Point mutants of a minibinder against dynein assembly factor with WD repeat domains 1

The target was dynein assembly factor with WD repeat domains 1.

Target sequence used: MERGSATVRDNALSLSLIPDSIQGHTAEVLSLCFNTLGNQLVTGSFDHTVAIWDVSSGRRIHTLIGHMGEISNVQFNWDCSLVVTGSMDKACKLWESVSGKCVATLVGHKEEVLDVCFDLSGQLIATASADGTARVFSATTHQRLVTLQGHAGEISKICFSPQGSRVLTASSDKTARLWDAQSGVCLQVLEGHTDEIFSCVFNYEGDAIITGSKDNTCRIWH

Starting binder: GRREKLKRLIERAQVKFVEEAAEDIDKIKRAAEGPEEGERKAEEILAFTRMAREDQERLLEELS

In silico complex, binder last:
């Protein structure tokens, strides 16, 4: 058994074909996401590249080159046809999973992109930045639909409600915010945490919000 | 500076890996053909997540 990069090979699948080819990428991975089927993995690296891997064989299917800074977040959409990537180069990119081609570069943030996500339908992309703003883009036209402005600090986490009608953001300004995804209007400011909020999520039904903070508390909001 | 921004990026990634692993496991178990397949794939996710976190700890030390 090889040491170092092969931890997965004993637990889940035969990785005998990927010993050295994966080592550098797992060593510098800042974000990863399995697709819905669990047969592919996308990784975002400190070395500015994104890779798509076949999990069963461990082979690199694609190397996605184009970002000019470290990769902060990667995500497949639900049907596994697209990957969205965010970078410290202030840009977000959209890639076709099958071809590995970059189909759009989403720009406009004035500071690093810290998080990106699709809505459940795959029609919308949300981006969060250190500049205190978030943006919502059409995944199909690649145009910016709204800018979510109001946070007084970096936005480190962003997500959509289950129906895609709302956006939730978490910030170093100790607040989370709930936004209308179509109008960009801030609907509510969630105040109470005493330190940076680094995690936020909707419940299944979208009628409650959970936040996690560096103040060592978790809060539920209705 | 840039060094501090990179440290914060890695620290956020460590927190996000725990949350994202749980979400990926939940999605994959729902799509799996049975509990055994779901558990096997969950173990794969946790193994990759652990490897990535170990590398992140190394990078944090180098940036300290």
């Amino acid at each position: 058994m090889e040491r170092g990069s092969a931890t997965v090979r004993d637990n889940a699948l035969s990785l005998s074909l990927i010993p050295d080819s994966i080592q550098g990428h797992t060593a510098e991975v800042l974000s990863l996401c399995f697709n819905t089927l669990g047969n592919q993995l996308v990784t975002g690296s400190f070395d500015h590249t994104v890779a798509i891997w076949d999990v069963s064989s461990g082979r690199r299917i694609h190397t996605l080159i184009g970002h000019m800074g470290e990769i902060s977040n990667v995500q497949f959409n639900w049907d596994c046809s697209l990957v969205v990537t965010g970078s410290m180069d202030k840009a977000c990119k959209l890639w076709e999973s099958v071809s590995g081609k970059c189909v759009a570069t989403l720009v406009g943030h004035k500071e690093e992109v810290l998080d990106v996500c699709f809505d459940l339908s795959g029609q919308l992309i949300a981006t969060a930045s250190a500049d205190g703003t978030a943006r919502v883009f059409s995944a199909t036209t690649h145009q910016r639909l709204v800018t979510l402005q109001g946070h007084a600090g970096e936005i480190s986490k962003i997500c959509f409600s289950p129906q895609g009608s709302r956006v939730l953001t978490a910030s170093s300004d100790k607040t989370a915010r709930l936004w209308d995804a179509q109008s960009g209007v801030c609907l509510q400011v969630l105040e109470g945490h005493t330190d940076e909020i680094f995690s936020c999520v909707f419940n299944y039904e979208g009628d409650a919000i959970i936040t996690g903070s560096k103040d060592n508390t978790c809060r539920i909001w209705h | 500076g840039r060094r501090e921004k990179l440290k914060r990026l890695i620290e956020r990634a460590q927190v996000k890996f725990v949350e994202e692993a749980a979400e990926d496991i939940d999605k994959i178990k729902r799509a799996a053909e049975g509990p055994e397949e779901g558990e096997r794939k969950a173990e794969e996710i946790l193994a990759f997540t652990r490897m990535a976190r170990e590398d992140q700890e190394r990078l944090l030390e180098e940036l300290s």

All structures and effects on binding described here came from computer prediction, and none was measured in a lab.

The first mutant, E44A, shortened a glutamate in the binder's second helix that only grazed target Val8, Phe34 and Val55. Predicted binding held steady versus the parent (the best design so far, here the starting binder). Ala44 made no consistent target contact, which suggested that the glutamate had contributed little. The mutation was not kept.

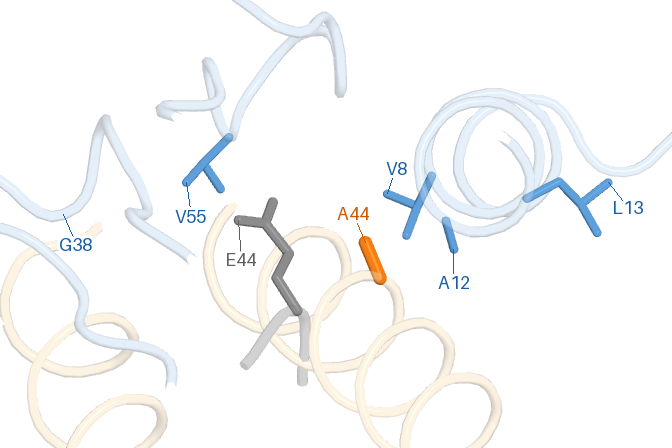
E44A with target Val8, Ala12, Leu13, Gly38 and Val55, showing the old side chain in gray, the new one in orange and target residues in blue. The close-ups each come from a single predicted structure, whose polar contacts are dashed; the description keeps to bonds found in a majority of the models.

R2H, at the start of helix 1, replaced an arginine that formed a salt bridge with target Glu70. The mutant was predicted to perform like the parent, which stayed in place. His2 only brushed Glu70, so this salt bridge was probably dispensable. Binder Glu20 also sat close to the like charge of target Asp115 in this model.

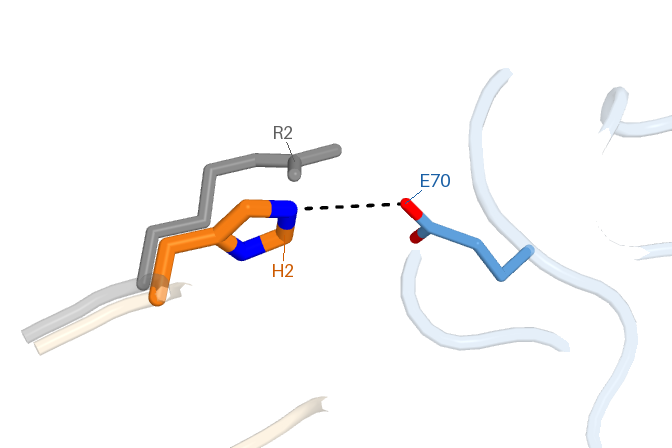
R2H beside target Glu70.

R40K exchanged one positive residue for another in helix 2, where Arg40 had no lasting contact with the target. With this mutation, the binder was expected to bind like the parent. Lys40 also stayed clear, which likely explained the tolerance, although binder Ile28 lost its packing against target Phe34. Arg40 was retained.

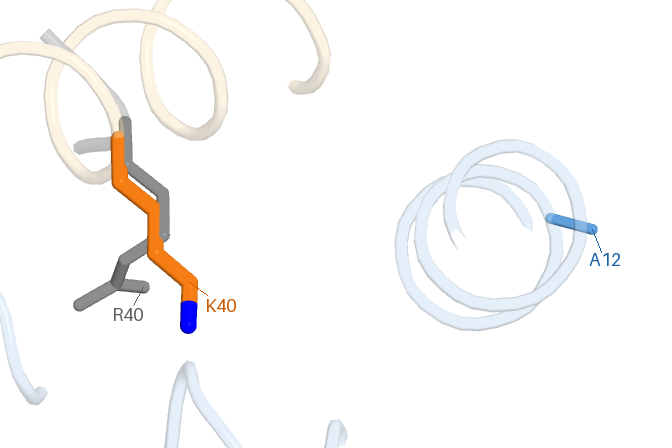
R40K with target Ala12.

K5H changed a helix 1 lysine that formed salt bridges with target Glu111 and Glu112 and lay against the latter. Predicted affinity decreased, and the mutation was dropped. The mutant could not be placed reliably on the target, so its contacts were unknown. Histidine is shorter and mostly uncharged at neutral pH, which plausibly made it a poor partner for the acidic pair.

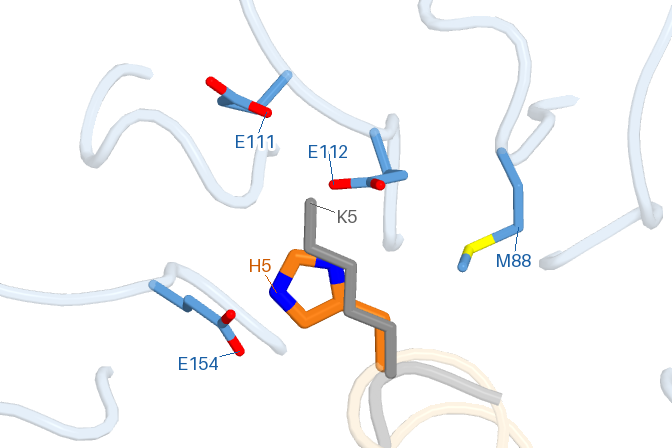
K5H with target Met88, Glu111, Glu112 and Glu154.

V15P put proline in the middle of helix 1, where valine rested on target Phe198. The computed effect on affinity was severely detrimental, and Val15 stayed. No trustworthy binding arrangement emerged. Proline lacks the backbone NH needed for helical hydrogen bonding, so it probably distorted the helix that carried most of the interface.

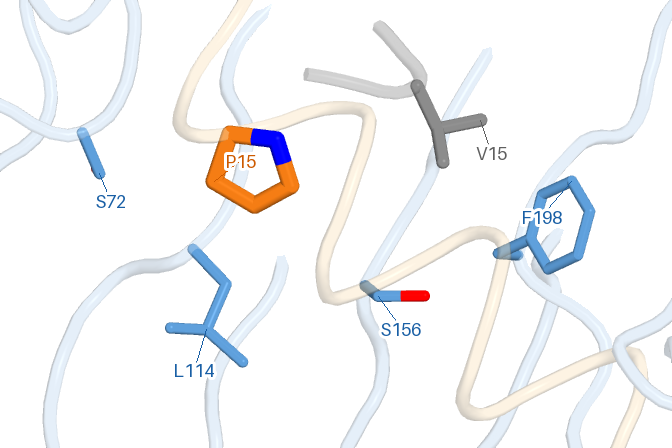
V15P laid onto the parent's pose, with target Ser72, Leu114, Ser156 and Phe198.

V15M replaced the same valine on target Phe198 with a longer, flexible side chain. Modelled binding was about level with the parent, which was retained. Met15 kept the Phe198 contact and reached target Lys214, but binder Lys16 lost its hydrogen bond to the target's Leu114 backbone, and binder Phe17 came off target Val29. The position seemed to accept a larger nonpolar residue that was compatible with a helix.

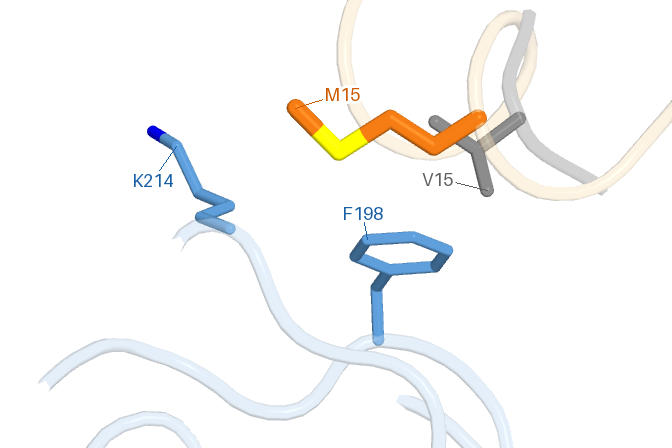
V15M with target Phe198 and Lys214.

R12A removed a helix 1 arginine that formed salt bridges with target Glu154 and Glu196 and leaned on Ser156. The mutant was predicted to underperform the parent and was discarded. Its placement was too uncertain to read contacts from, but alanine cannot pair with either glutamate, and that loss was the likely cost.

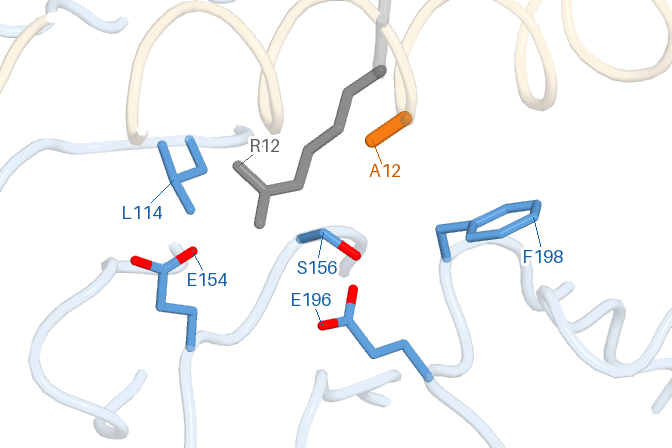
R12A with target Leu114, Glu154, Ser156, Glu196 and Phe198.

D55W introduced tryptophan in helix 2, where aspartate made only glancing contact with target Glu28. Carrying it, the binder was expected to bind worse than the parent, so Asp55 stayed. There was no dependable model of the complex to explain why, though the large ring may have been hard to accommodate.

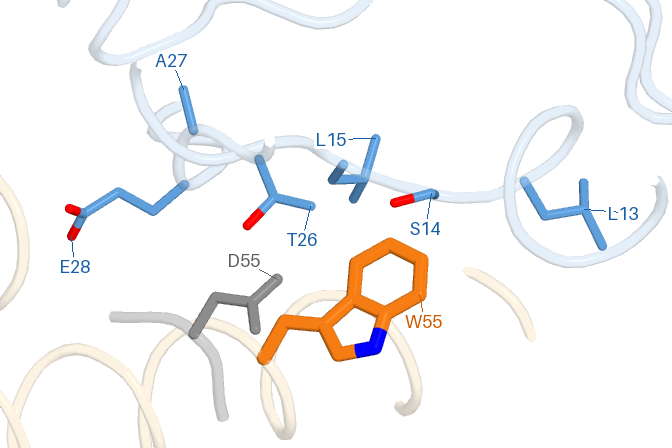
D55W with target Leu13, Ser14, Leu15, Thr26, Ala27 and Glu28.

E20Q swapped a helix 1 glutamate, hydrogen bonded to target Asn73, for its neutral amide. Predicted affinity increased greatly, and this mutant became the parent. Gln20 packed against target Cys33 in place of the Asn73 bond, while binder Ile28 lost contact with target Phe34. These contacts alone did not explain so large a gain. Plausibly, removing the charge eased repulsion from target Asp115 and lowered the cost of burying the side chain.

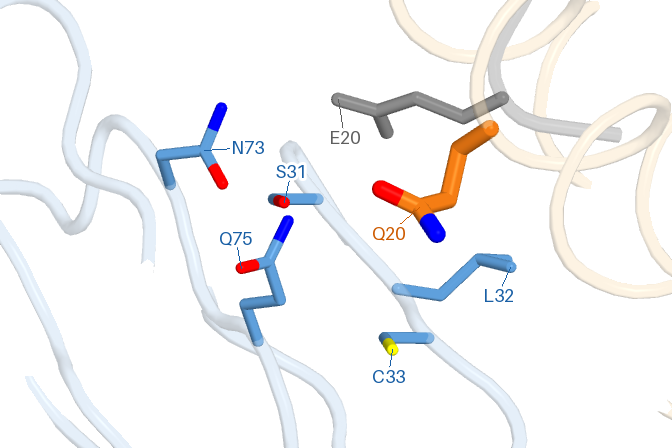
E20Q with target Ser31, Leu32, Cys33, Asn73 and Gln75.

Q56H, made on the E20Q parent, altered a helix 2 glutamine that hydrogen bonded to the backbone of target Val29. Essentially no effect on affinity was predicted, and the mutation was not carried forward. His56 made the same bond, which probably accounted for the tie. Added packing of binder Leu9 against target Phe46 and Glu70, and of binder Ile10 against Phe46, brought no evident benefit.

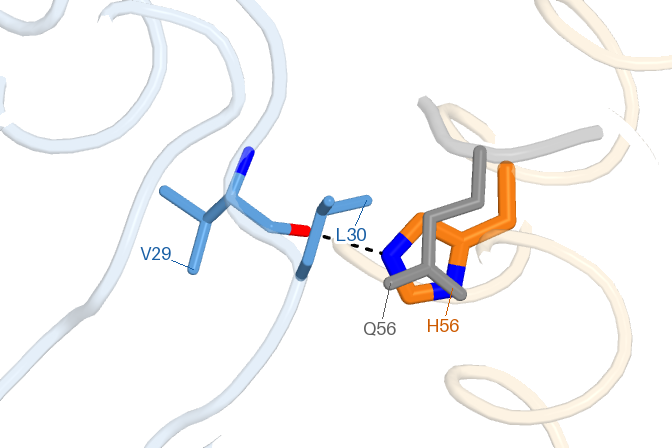
Q56H with target Val29 and Leu30.

F48Y added a hydroxyl to a helix 2 ring that sat among target Leu13, Leu32, Phe34 and Leu41 in the parent. Computed binding held steady, and Phe48 was kept. Tyr48 stayed on Phe34 and traded the leucines for target Val8, suggesting that either aromatic ring could cover this nonpolar patch.

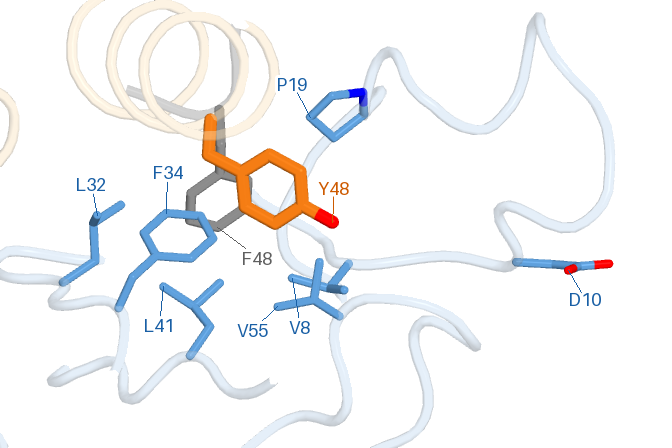
F48Y with target residues including Val8, Leu32, Phe34 and Leu41.

E23L placed leucine in helix 1, where glutamate just skimmed target Gln75. In the prediction the binder performed like the parent, which went unchanged. Leu23 found no stable partner, so removing a charge at this peripheral site apparently mattered little. Elsewhere, binder Leu9, Ile28 and Phe48 picked up packing against target Glu70, Phe34 and Ile18, respectively.

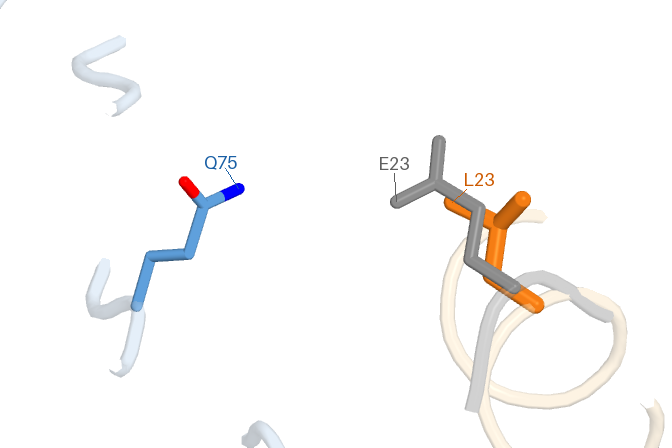
E23L beside target Gln75.

K5R changed the helix 1 lysine that, in the current parent, lay against target Glu112 and formed a salt bridge with it. With arginine there, the binder was predicted to bind worse, and Lys5 stayed. Arg5 kept the salt bridge but not the packing, while binder Phe48 gained contact with target Leu17. Taken with K5H, this suggested that lysine's shape mattered as well as its charge.

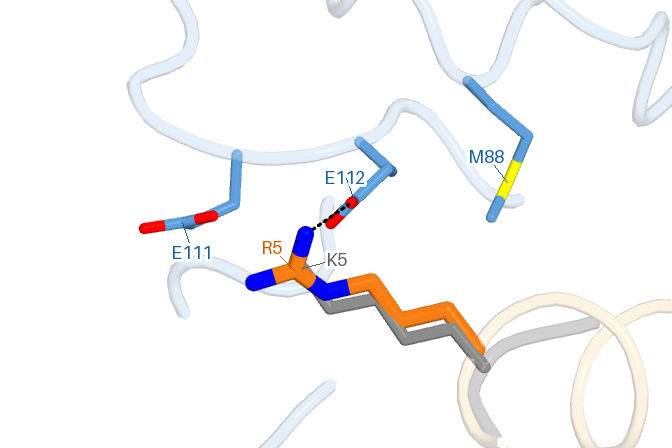
K5R with target Met88, Glu111 and Glu112.

I28V trimmed a helix 1 isoleucine that rested against Gly38 in a target loop. Modelled affinity increased, and the mutant carrying E20Q and I28V became the parent. Val28 only lightly touched target Asn35, Thr36, Leu37 and Gly38, and binder Arg12 gained packing against target Phe198. The smaller residue may have let the helix settle more comfortably, though the contacts did not establish that.

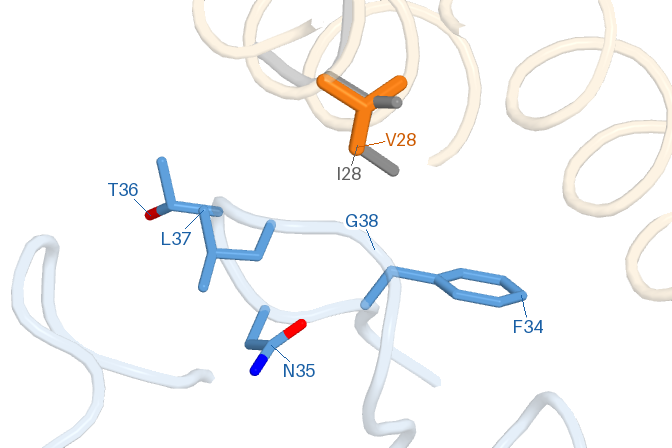
I28V with target Phe34, Asn35, Thr36, Leu37 and Gly38.

F17V replaced a helix 1 phenylalanine that spread over target Val29, Leu30, Ser31 and Leu32. The predicted effect on affinity was strongly beneficial, and the mutation was kept. Val17 packed against Leu32 alone, while binder Ala13 regained a contact with target Leu30 seen in the starting design. The ring had perhaps been too bulky to let the helix sit close to this strand.

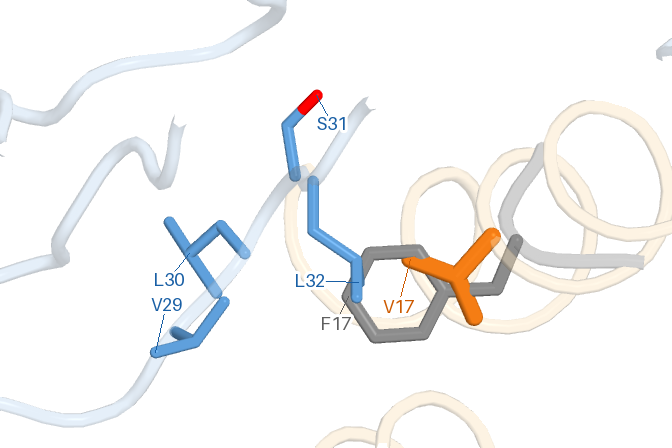
F17V with target Val29, Leu30, Ser31 and Leu32.

The best design overall combined F17V, E20Q and I28V. It was predicted to bind far better than the starting binder, and its interface was modelled with confidence.

Final binder: GRREKLKRLIERAQVKVVEQAAEDIDKVKRAAEGPEEGERKAEEILAFTRMAREDQERLLEELS

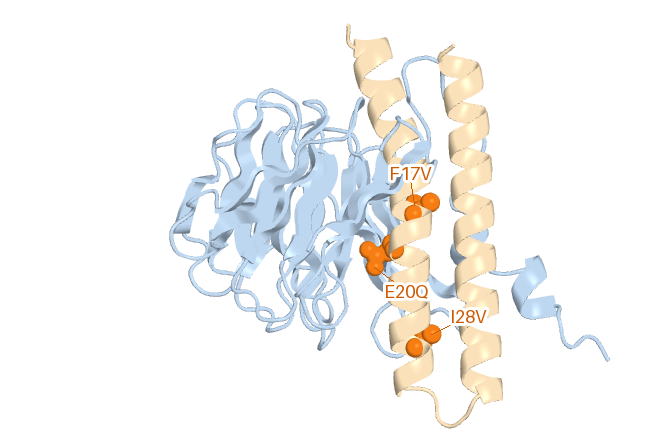
The final complex, with the target in pale blue, the binder in pale orange and the side chains changed by F17V, E20Q and I28V as orange spheres.

For this target, the predictions favored positive helix 1 residues facing acidic ones, particularly binder Lys5 at target Glu111 and Glu112, and binder Arg12 at target Glu154 and Glu196. They also favored neutral glutamine at binder position 20 and compact valines at 17 and 28. Binder position 15 accepted valine or methionine against target Phe198, position 48 phenylalanine or tyrosine against target Phe34, and position 56 glutamine or histidine bonded to the target's Val29 backbone. Binder Arg8, Lys16 and Glu19 supplied further salt bridges, and Leu6, Leu9, Ile45 and Leu59 supplied packing, but these went untested.

On the binder, the predictions argued against proline in the middle of helix 1, histidine or arginine at 5, alanine at 12, a bulky ring at 17, a negative charge at 20 and tryptophan at 55.